Substitutions in a minibinder against a Bet v I/Major latex protein domain-containing protein

A binder at this site has to solve two chemical problems at once: pairing with the edge of a β-strand, which asks for well-placed backbone hydrogen bonds, and covering an adjacent helical surface where aromatic rings and polar groups lie side by side. The target was a Bet v I/Major latex protein domain-containing protein from Myrtales, and the sequence used may be just one domain of it. All structures and binding effects described here were computed, and none was measured.

Target sequence: MGLEGKLEFEVEIQSSADEFYNIWRNHMYHLPNASSDAVQSVQLHEGEWHSEDAVKLWTYTVEGKTLTVKERIEVDDANKVLIFNIIGGDLLEEFKTFKAIVKMIAKSDGRGSLAKWTLEYEKLHEGVADPTACKDLEIKLTKDTDAHIINNA

Starting binder, 69 residues: MYEVKRTSLLVKASADGLTLFVAVTVTGENARGRTRSVEKRSSIPNPASMRELDDLIDRLKAEALAELQ

Predicted structure:
């Protein structure tokens, strides 16, 4: 039972894998619009939003507490995989490393898709809880993004 | 004279959740190395459609670019 851990979970959504991937790959600045109760703001200080060099500062709410994170994205467009590398902010007060990984999987019938999430992390010490609040947040953001796509299509 | 070197973006929901604030800043540099920044800000009701938010961002960017010169 080391300090390294991961949480795996799946969210079934109504939008296609391509539609969801495009929003999260290229247009996540829509999250304060799509999920305003959970995401208060995002800031890209400079550069291109979609660039893997860009660092984004997110302000968000979990369990009534406002938090910030800095993240940088890695992408595998061919497989529809996004990796959110946490490089600063509140999570790093409890975790030495933290990544959120989503893979968008098309359903064989072409109706809807599956968001397959993995949170990979290393805790700073054994007293740190598994990041179930982060899991709940990703589920909410996934569902709110899906609803935003469907309602604005 | 100014060549755009960077663009920044802020999207923020108001505390009551009813307003989206958007700020776009364009920074340019001329041939002599002098820099100039122009920021344009606006707001729209929350929720907005994806098109309404993107149109606002595009409009603010165009306004900032026009003023940069």

In the starting model, the binder's first strand ran along target Q40 to L44, with backbone hydrogen bonds from binder L9, V11 and A13. Binder L20, on the second strand, lay against target P32 and N33. A binder loop reached target N33 and S36, and the helix after it covered target Y29 and H30 and extended to H148, I149 and N152. A script chose the substitutions, and each mutant was compared with the parent sequence, meaning the best design up to that point.

The first mutant combined V11R, G17E and L53F. Binder V11 had packed on target P32 and made a backbone hydrogen bond with V42, loop residue G17 had grazed target S36, and L53 in the helix had rested on target H30. The modelled interaction got much weaker. No reliable pose emerged, so there were no new contacts to read. A long, charged arginine may fit poorly where valine met a proline ring, but the substitutions could not be separated.

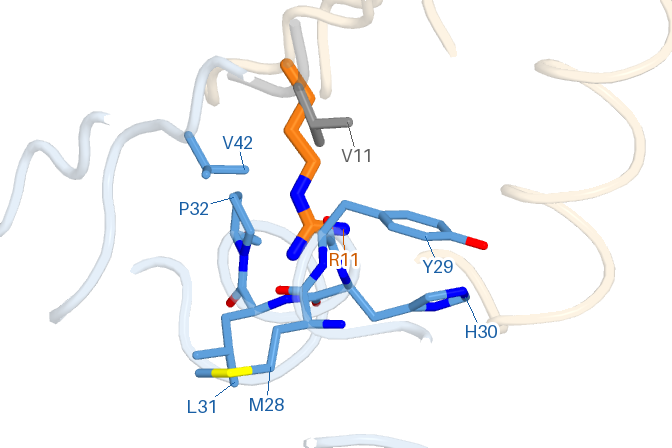
V11R laid onto the parent's pose near target Y29, H30, P32 and V42, with the old side chain gray, the new one orange and target residues blue. Only one of the repeated predictions is pictured each time, with dashes for its possible hydrogen bonds; the discussion ignores those that don't recur across predictions.

R6Q, S8M and A13E all fell in the binder's first strand. R6 had lain against target E46, S8 had brushed target L44 and H45, and A13 had paired through its backbone with target Q40. This mutant came out far behind in the prediction and could not be placed with confidence. Removing a positive charge near target E46 and adding a negative one near target D37 could both have hurt, though neither was tested alone.

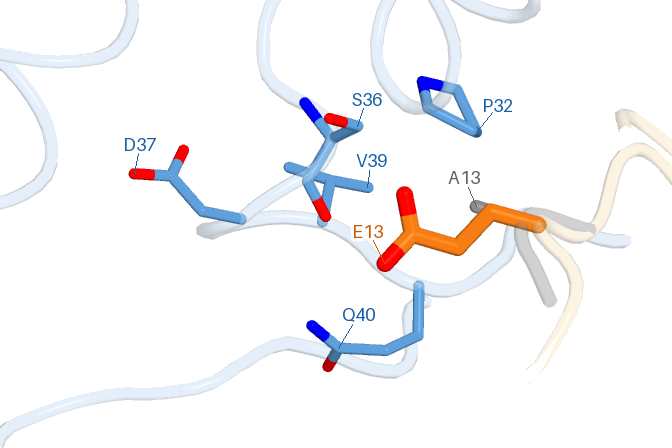
A13E with target P32, S36, D37, V39 and Q40.

P47A replaced a binder loop proline that had only skimmed target N33. The prediction was essentially unchanged, and the parent sequence was kept. The alanine made no persistent contact with the target, which suggested that neither the proline's light touch nor its rigidity mattered much.

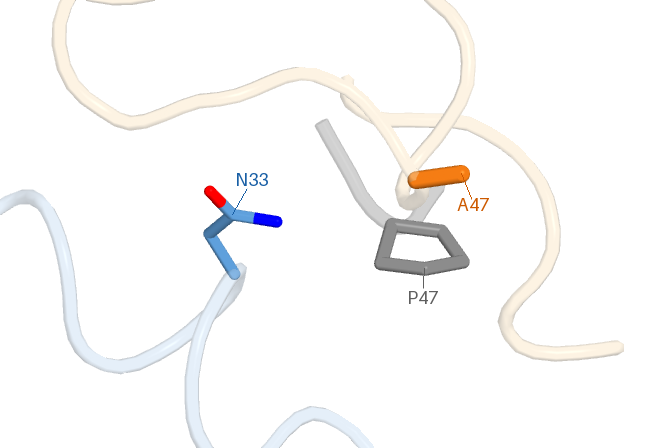
P47A beside target N33.

L53F was then made alone, putting an aromatic ring in place of the helix leucine that packed on target H30. It was computed to be unfavorable. The phenylalanine reached target Y29 as well as H30, so a wider contact did not bring a better prediction. The rigid ring may have been too bulky to let the helix settle. This loss was smaller than that of the first mutant, implying that V11R, G17E or both had added to the damage there.

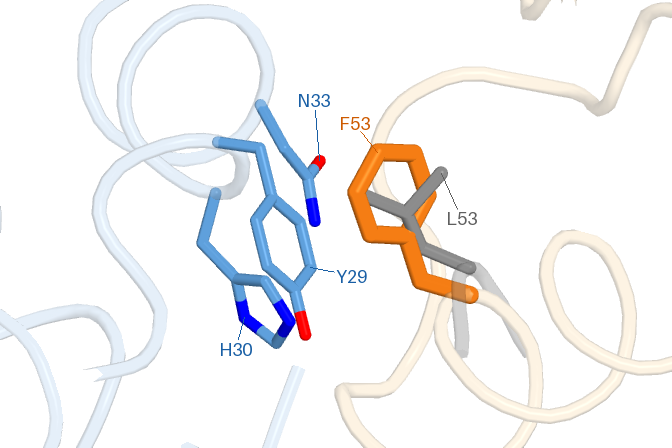
L53F with target Y29, H30 and N33.

M50L shortened and branched a binder helix residue that had spanned target H30, H148, I149 and N152. The two designs came out about level in the prediction, so methionine stayed. Leucine kept target H30 and H148, gave up I149 and N152, and picked up I23. This patch apparently accepted either hydrophobic shape, with one set of contacts standing in for another.

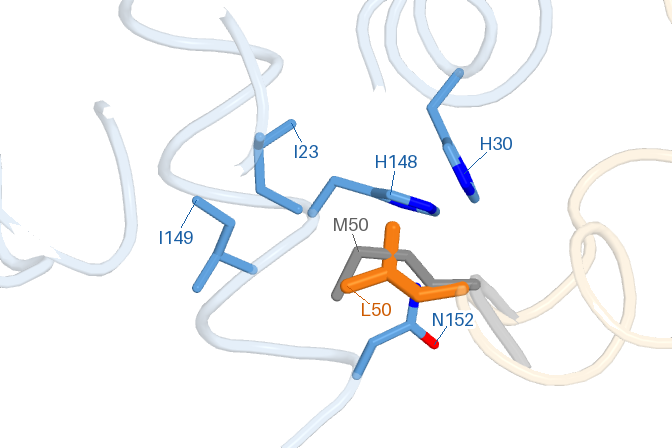
M50L among target I23, H30, H148, I149 and N152.

Another mutant carried L10I, L53S and D54E. Binder L10 had packed on target Q43 and L53 on target H30, while D54 had hydrogen-bonded to target Y29 and H30. The result was a large predicted loss, with no trustworthy binding geometry. Serine would remove most of the nonpolar cover over H30, and glutamate would push the carboxylate outward by one carbon. Either could have mattered, as could the altered branching at position 10.

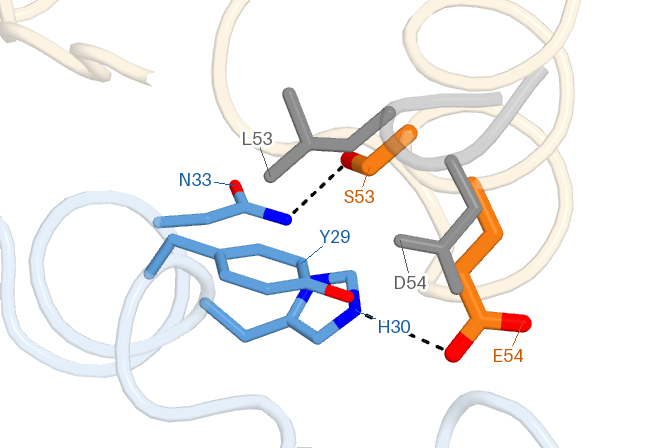
D54E and L53S near target Y29, H30 and N33.

A13L enlarged a binder strand residue whose contribution had been a backbone hydrogen bond with target Q40. The modelled interaction got stronger, and this mutant became the parent sequence. Leucine preserved the hydrogen bond and added side-chain packing on target S36 and Q40. It probably filled space that alanine had left open at this end of the paired strands, since even polar residues offer carbon atoms for a hydrophobic side chain to lean on.

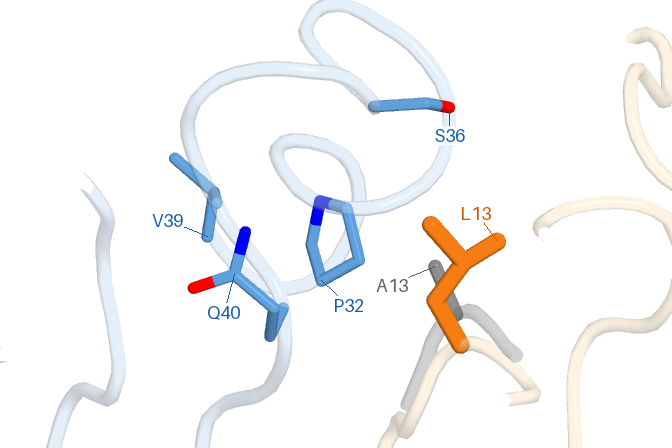
A13L with target P32, S36, V39 and Q40.

On that background came L10I, L13P and D54T. Binder L10 had contacted target Q43, L13 had packed on target S36 and Q40 while pairing with Q40, and D54 had bonded to target Y29 and H30. The combination was far inferior by the score, and its position on the target was left uncertain. Proline lacks a backbone NH and tends to distort strands, making it a reasonable suspect, but the aspartate's hydrogen bonds were put at risk in the same step.

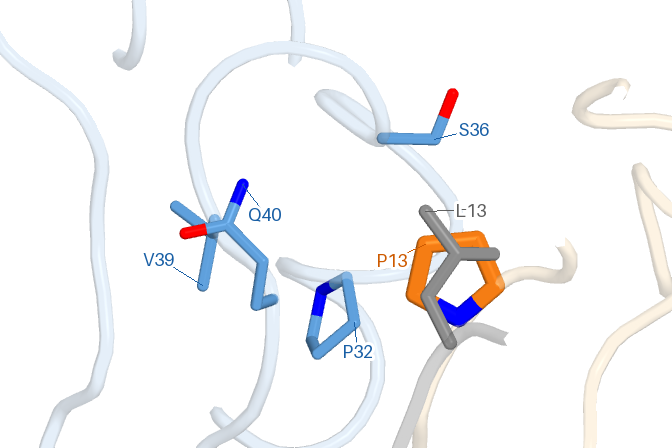
L13P with target P32, S36, V39 and Q40.

A48I added a branched side chain to the binder loop, where alanine had made a backbone hydrogen bond to target N33. The mutant came out behind in the prediction. The hydrogen bond survived and no new packing appeared, so the contacts did not explain the loss. One possibility is that the extra bulk disfavored the loop's bound shape.

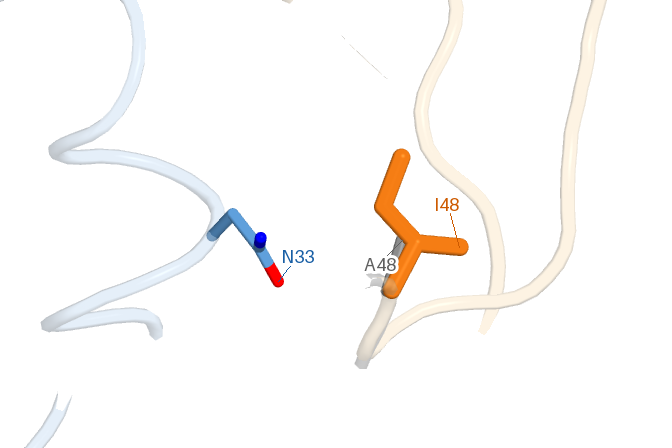
A48I beside target N33.

S8A, L10I and D54N were tried together. Binder S8 had lightly touched target L44, L10 had sat against target Q43, and D54 had supplied hydrogen bonds to target Y29 and H30. The set was computed to be strongly unfavorable and yielded no dependable pose. Asparagine is close to aspartate in size, but loses the charge and trades an acceptor oxygen for a donor group, which might not suit these partners. Every mutant containing L10I had also changed D54, so the effect of L10I itself remained unknown.

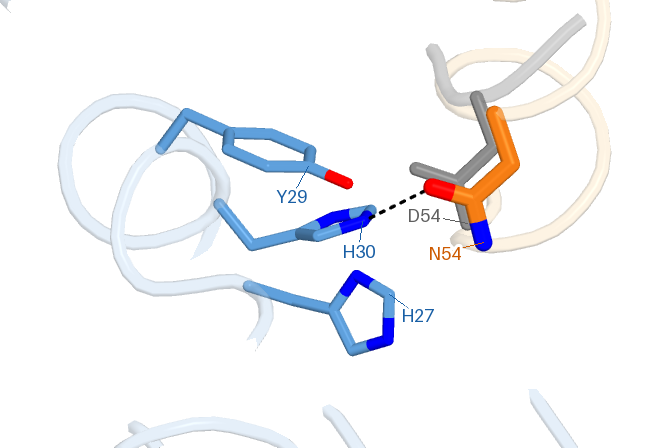
D54N near target H27, Y29 and H30.

L9I exchanged a binder strand leucine for its isomer. The leucine had packed on target Y29 and, in this parent, W49, while its backbone paired with target L44. The predicted loss was large, and the model no longer settled on a credible complex. Isoleucine is similarly hydrophobic and generally suits strands, so shape was the likely cause: a branch next to the backbone may not fit against those aromatic rings as leucine's more distant branch did.

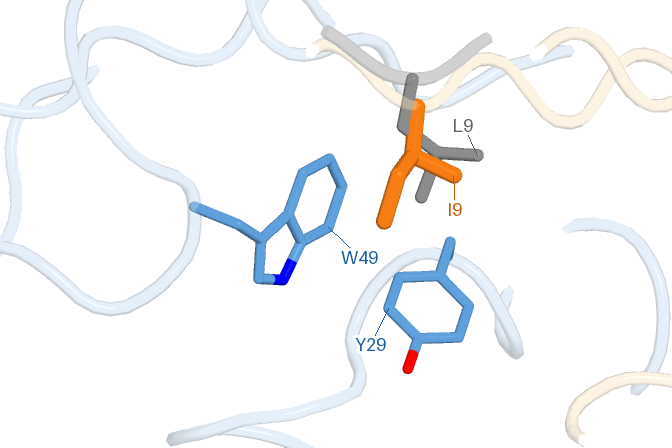
L9I with target Y29 and W49.

K5I, P47E and L53V were spread over the binder's strand, loop and helix. K5 had been in marginal contact with target E48, P47 had grazed target N33, and L53 had packed on target H30. This mutant was superior by the score and became the parent sequence, with all three substitutions carried forward. Neither I5 nor E47 touched the target consistently, V53 still packed on H30, and binder N46 gained packing on target N33. A smaller hydrophobic residue at 53 may have let the helix and loop sit more closely, which would agree with the result for phenylalanine, but no substitution could be credited individually.

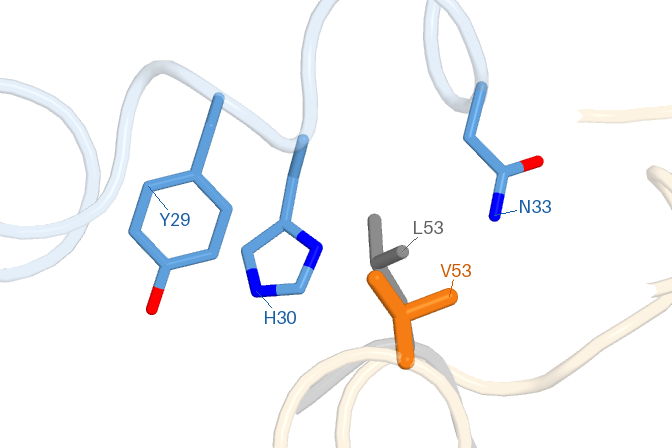
L53V with target Y29, H30 and N33.

D54V put a nonpolar side chain in place of the binder aspartate that hydrogen-bonded to target Y29 and H30. The modelled interaction became far weaker, and no convincing pose remained. Valine's side chain cannot make those bonds, and its branching is also poorly suited to a helix. This single substitution showed the position to be sensitive. Together with the combinations containing glutamate, threonine or asparagine, it suggested a need for a short carboxylate, although those three replacements were never isolated.

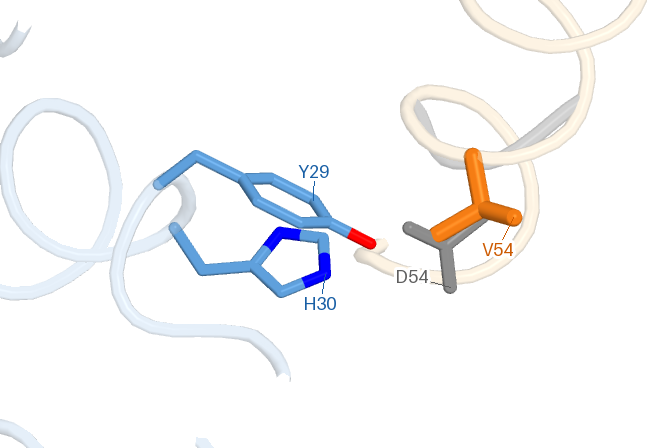
D54V laid onto the parent's pose beside target Y29 and H30.

I57M changed the binder helix residue that lay against target Y29. It finished far behind in the prediction. Methionine still packed on Y29, while binder N46 lost its packing on target N33. The longer, more flexible chain may have shifted the helix and the loop before it, though these small contact changes did not fully account for so large a loss.

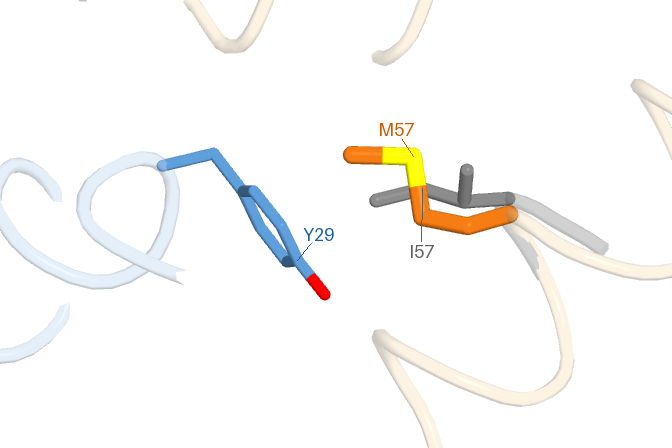
I57M against target Y29.

S49Y placed a large aromatic residue in the binder loop, where serine had made only glancing contact with target N152. The substitution was computed to be highly unfavorable, leaving the binding mode unresolved. Tyrosine may have crowded the junction of loop and helix, or removed a serine that helped start the helix. A position with little target contact was evidently not always free to vary.

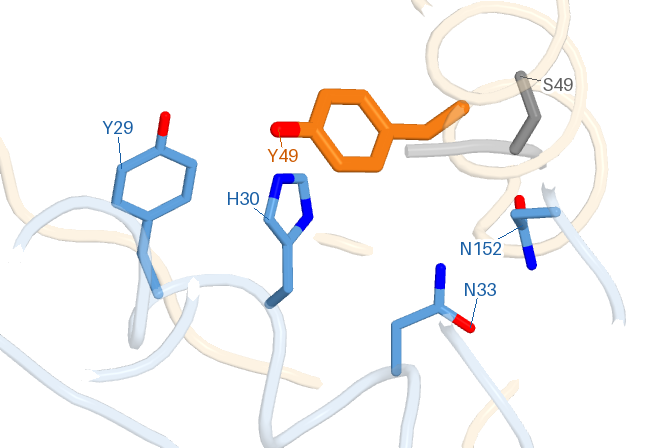
S49Y laid onto the parent's pose near target Y29, H30, N33 and N152.

A48F introduced a ring at the binder alanine whose backbone bonded to target N33. A large predicted loss followed. That bond persisted, but binder L20 lost its packing on target N33, and binder N46 lost its hydrogen bond to target S36. As with isoleucine, the bigger side chain found no packing partner on the target, and it probably disturbed the arrangement of the loop.

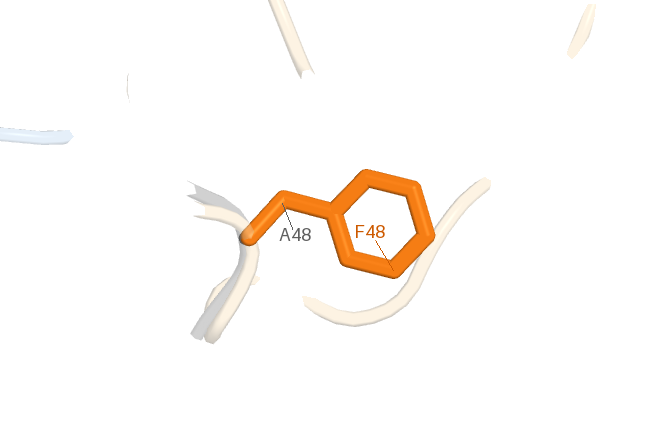
A48F, with no target residue near enough to be drawn.

The best design overall was the starting binder with K5I, A13L, P47E and L53V. It came out far ahead of the start in the prediction, and its interface was modelled with confidence.

Final binder: MYEVIRTSLLVKLSADGLTLFVAVTVTGENARGRTRSVEKRSSIPNEASMREVDDLIDRLKAEALAELQ

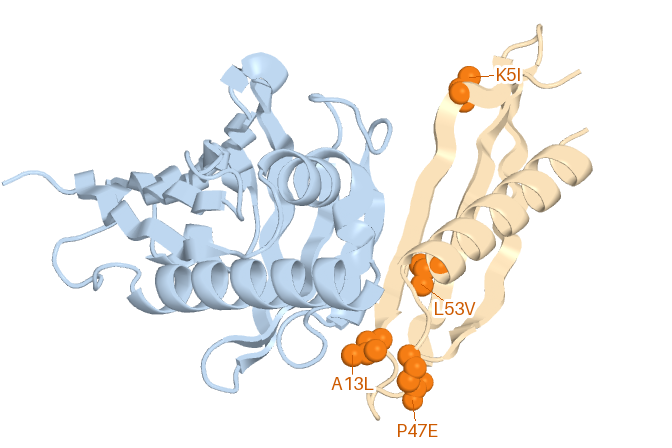
The whole final complex, with the target pale blue, the binder pale orange and side chains that differ from the start shown as orange spheres.

For this target, the predictions favored a binder strand whose residues 9, 11 and 13 paired through the backbone with target L44, V42 and Q40. They preferred leucine to isoleucine at 9, against target Y29 and W49, and leucine to alanine at 13, against target S36 and Q40. Binder V11 and L20 covered target P32 throughout the retained designs. Mutants bringing charge to 11 or 13, or proline to 13, fared badly, though always alongside other substitutions.

On the binder helix, the predictions favored aspartate at 54 for hydrogen bonds to target Y29 and H30, isoleucine over methionine at 57 against Y29, and a modest aliphatic residue at 53 over H30, rather than phenylalanine. Position 50 accepted methionine or leucine against target H30 and H148. In the binder loop, N46 and the backbone of A48 held target S36 and N33, and position 47 tolerated change. The predictions argued for keeping 48 and 49 small, since every bulky replacement tried there weakened the modelled interaction.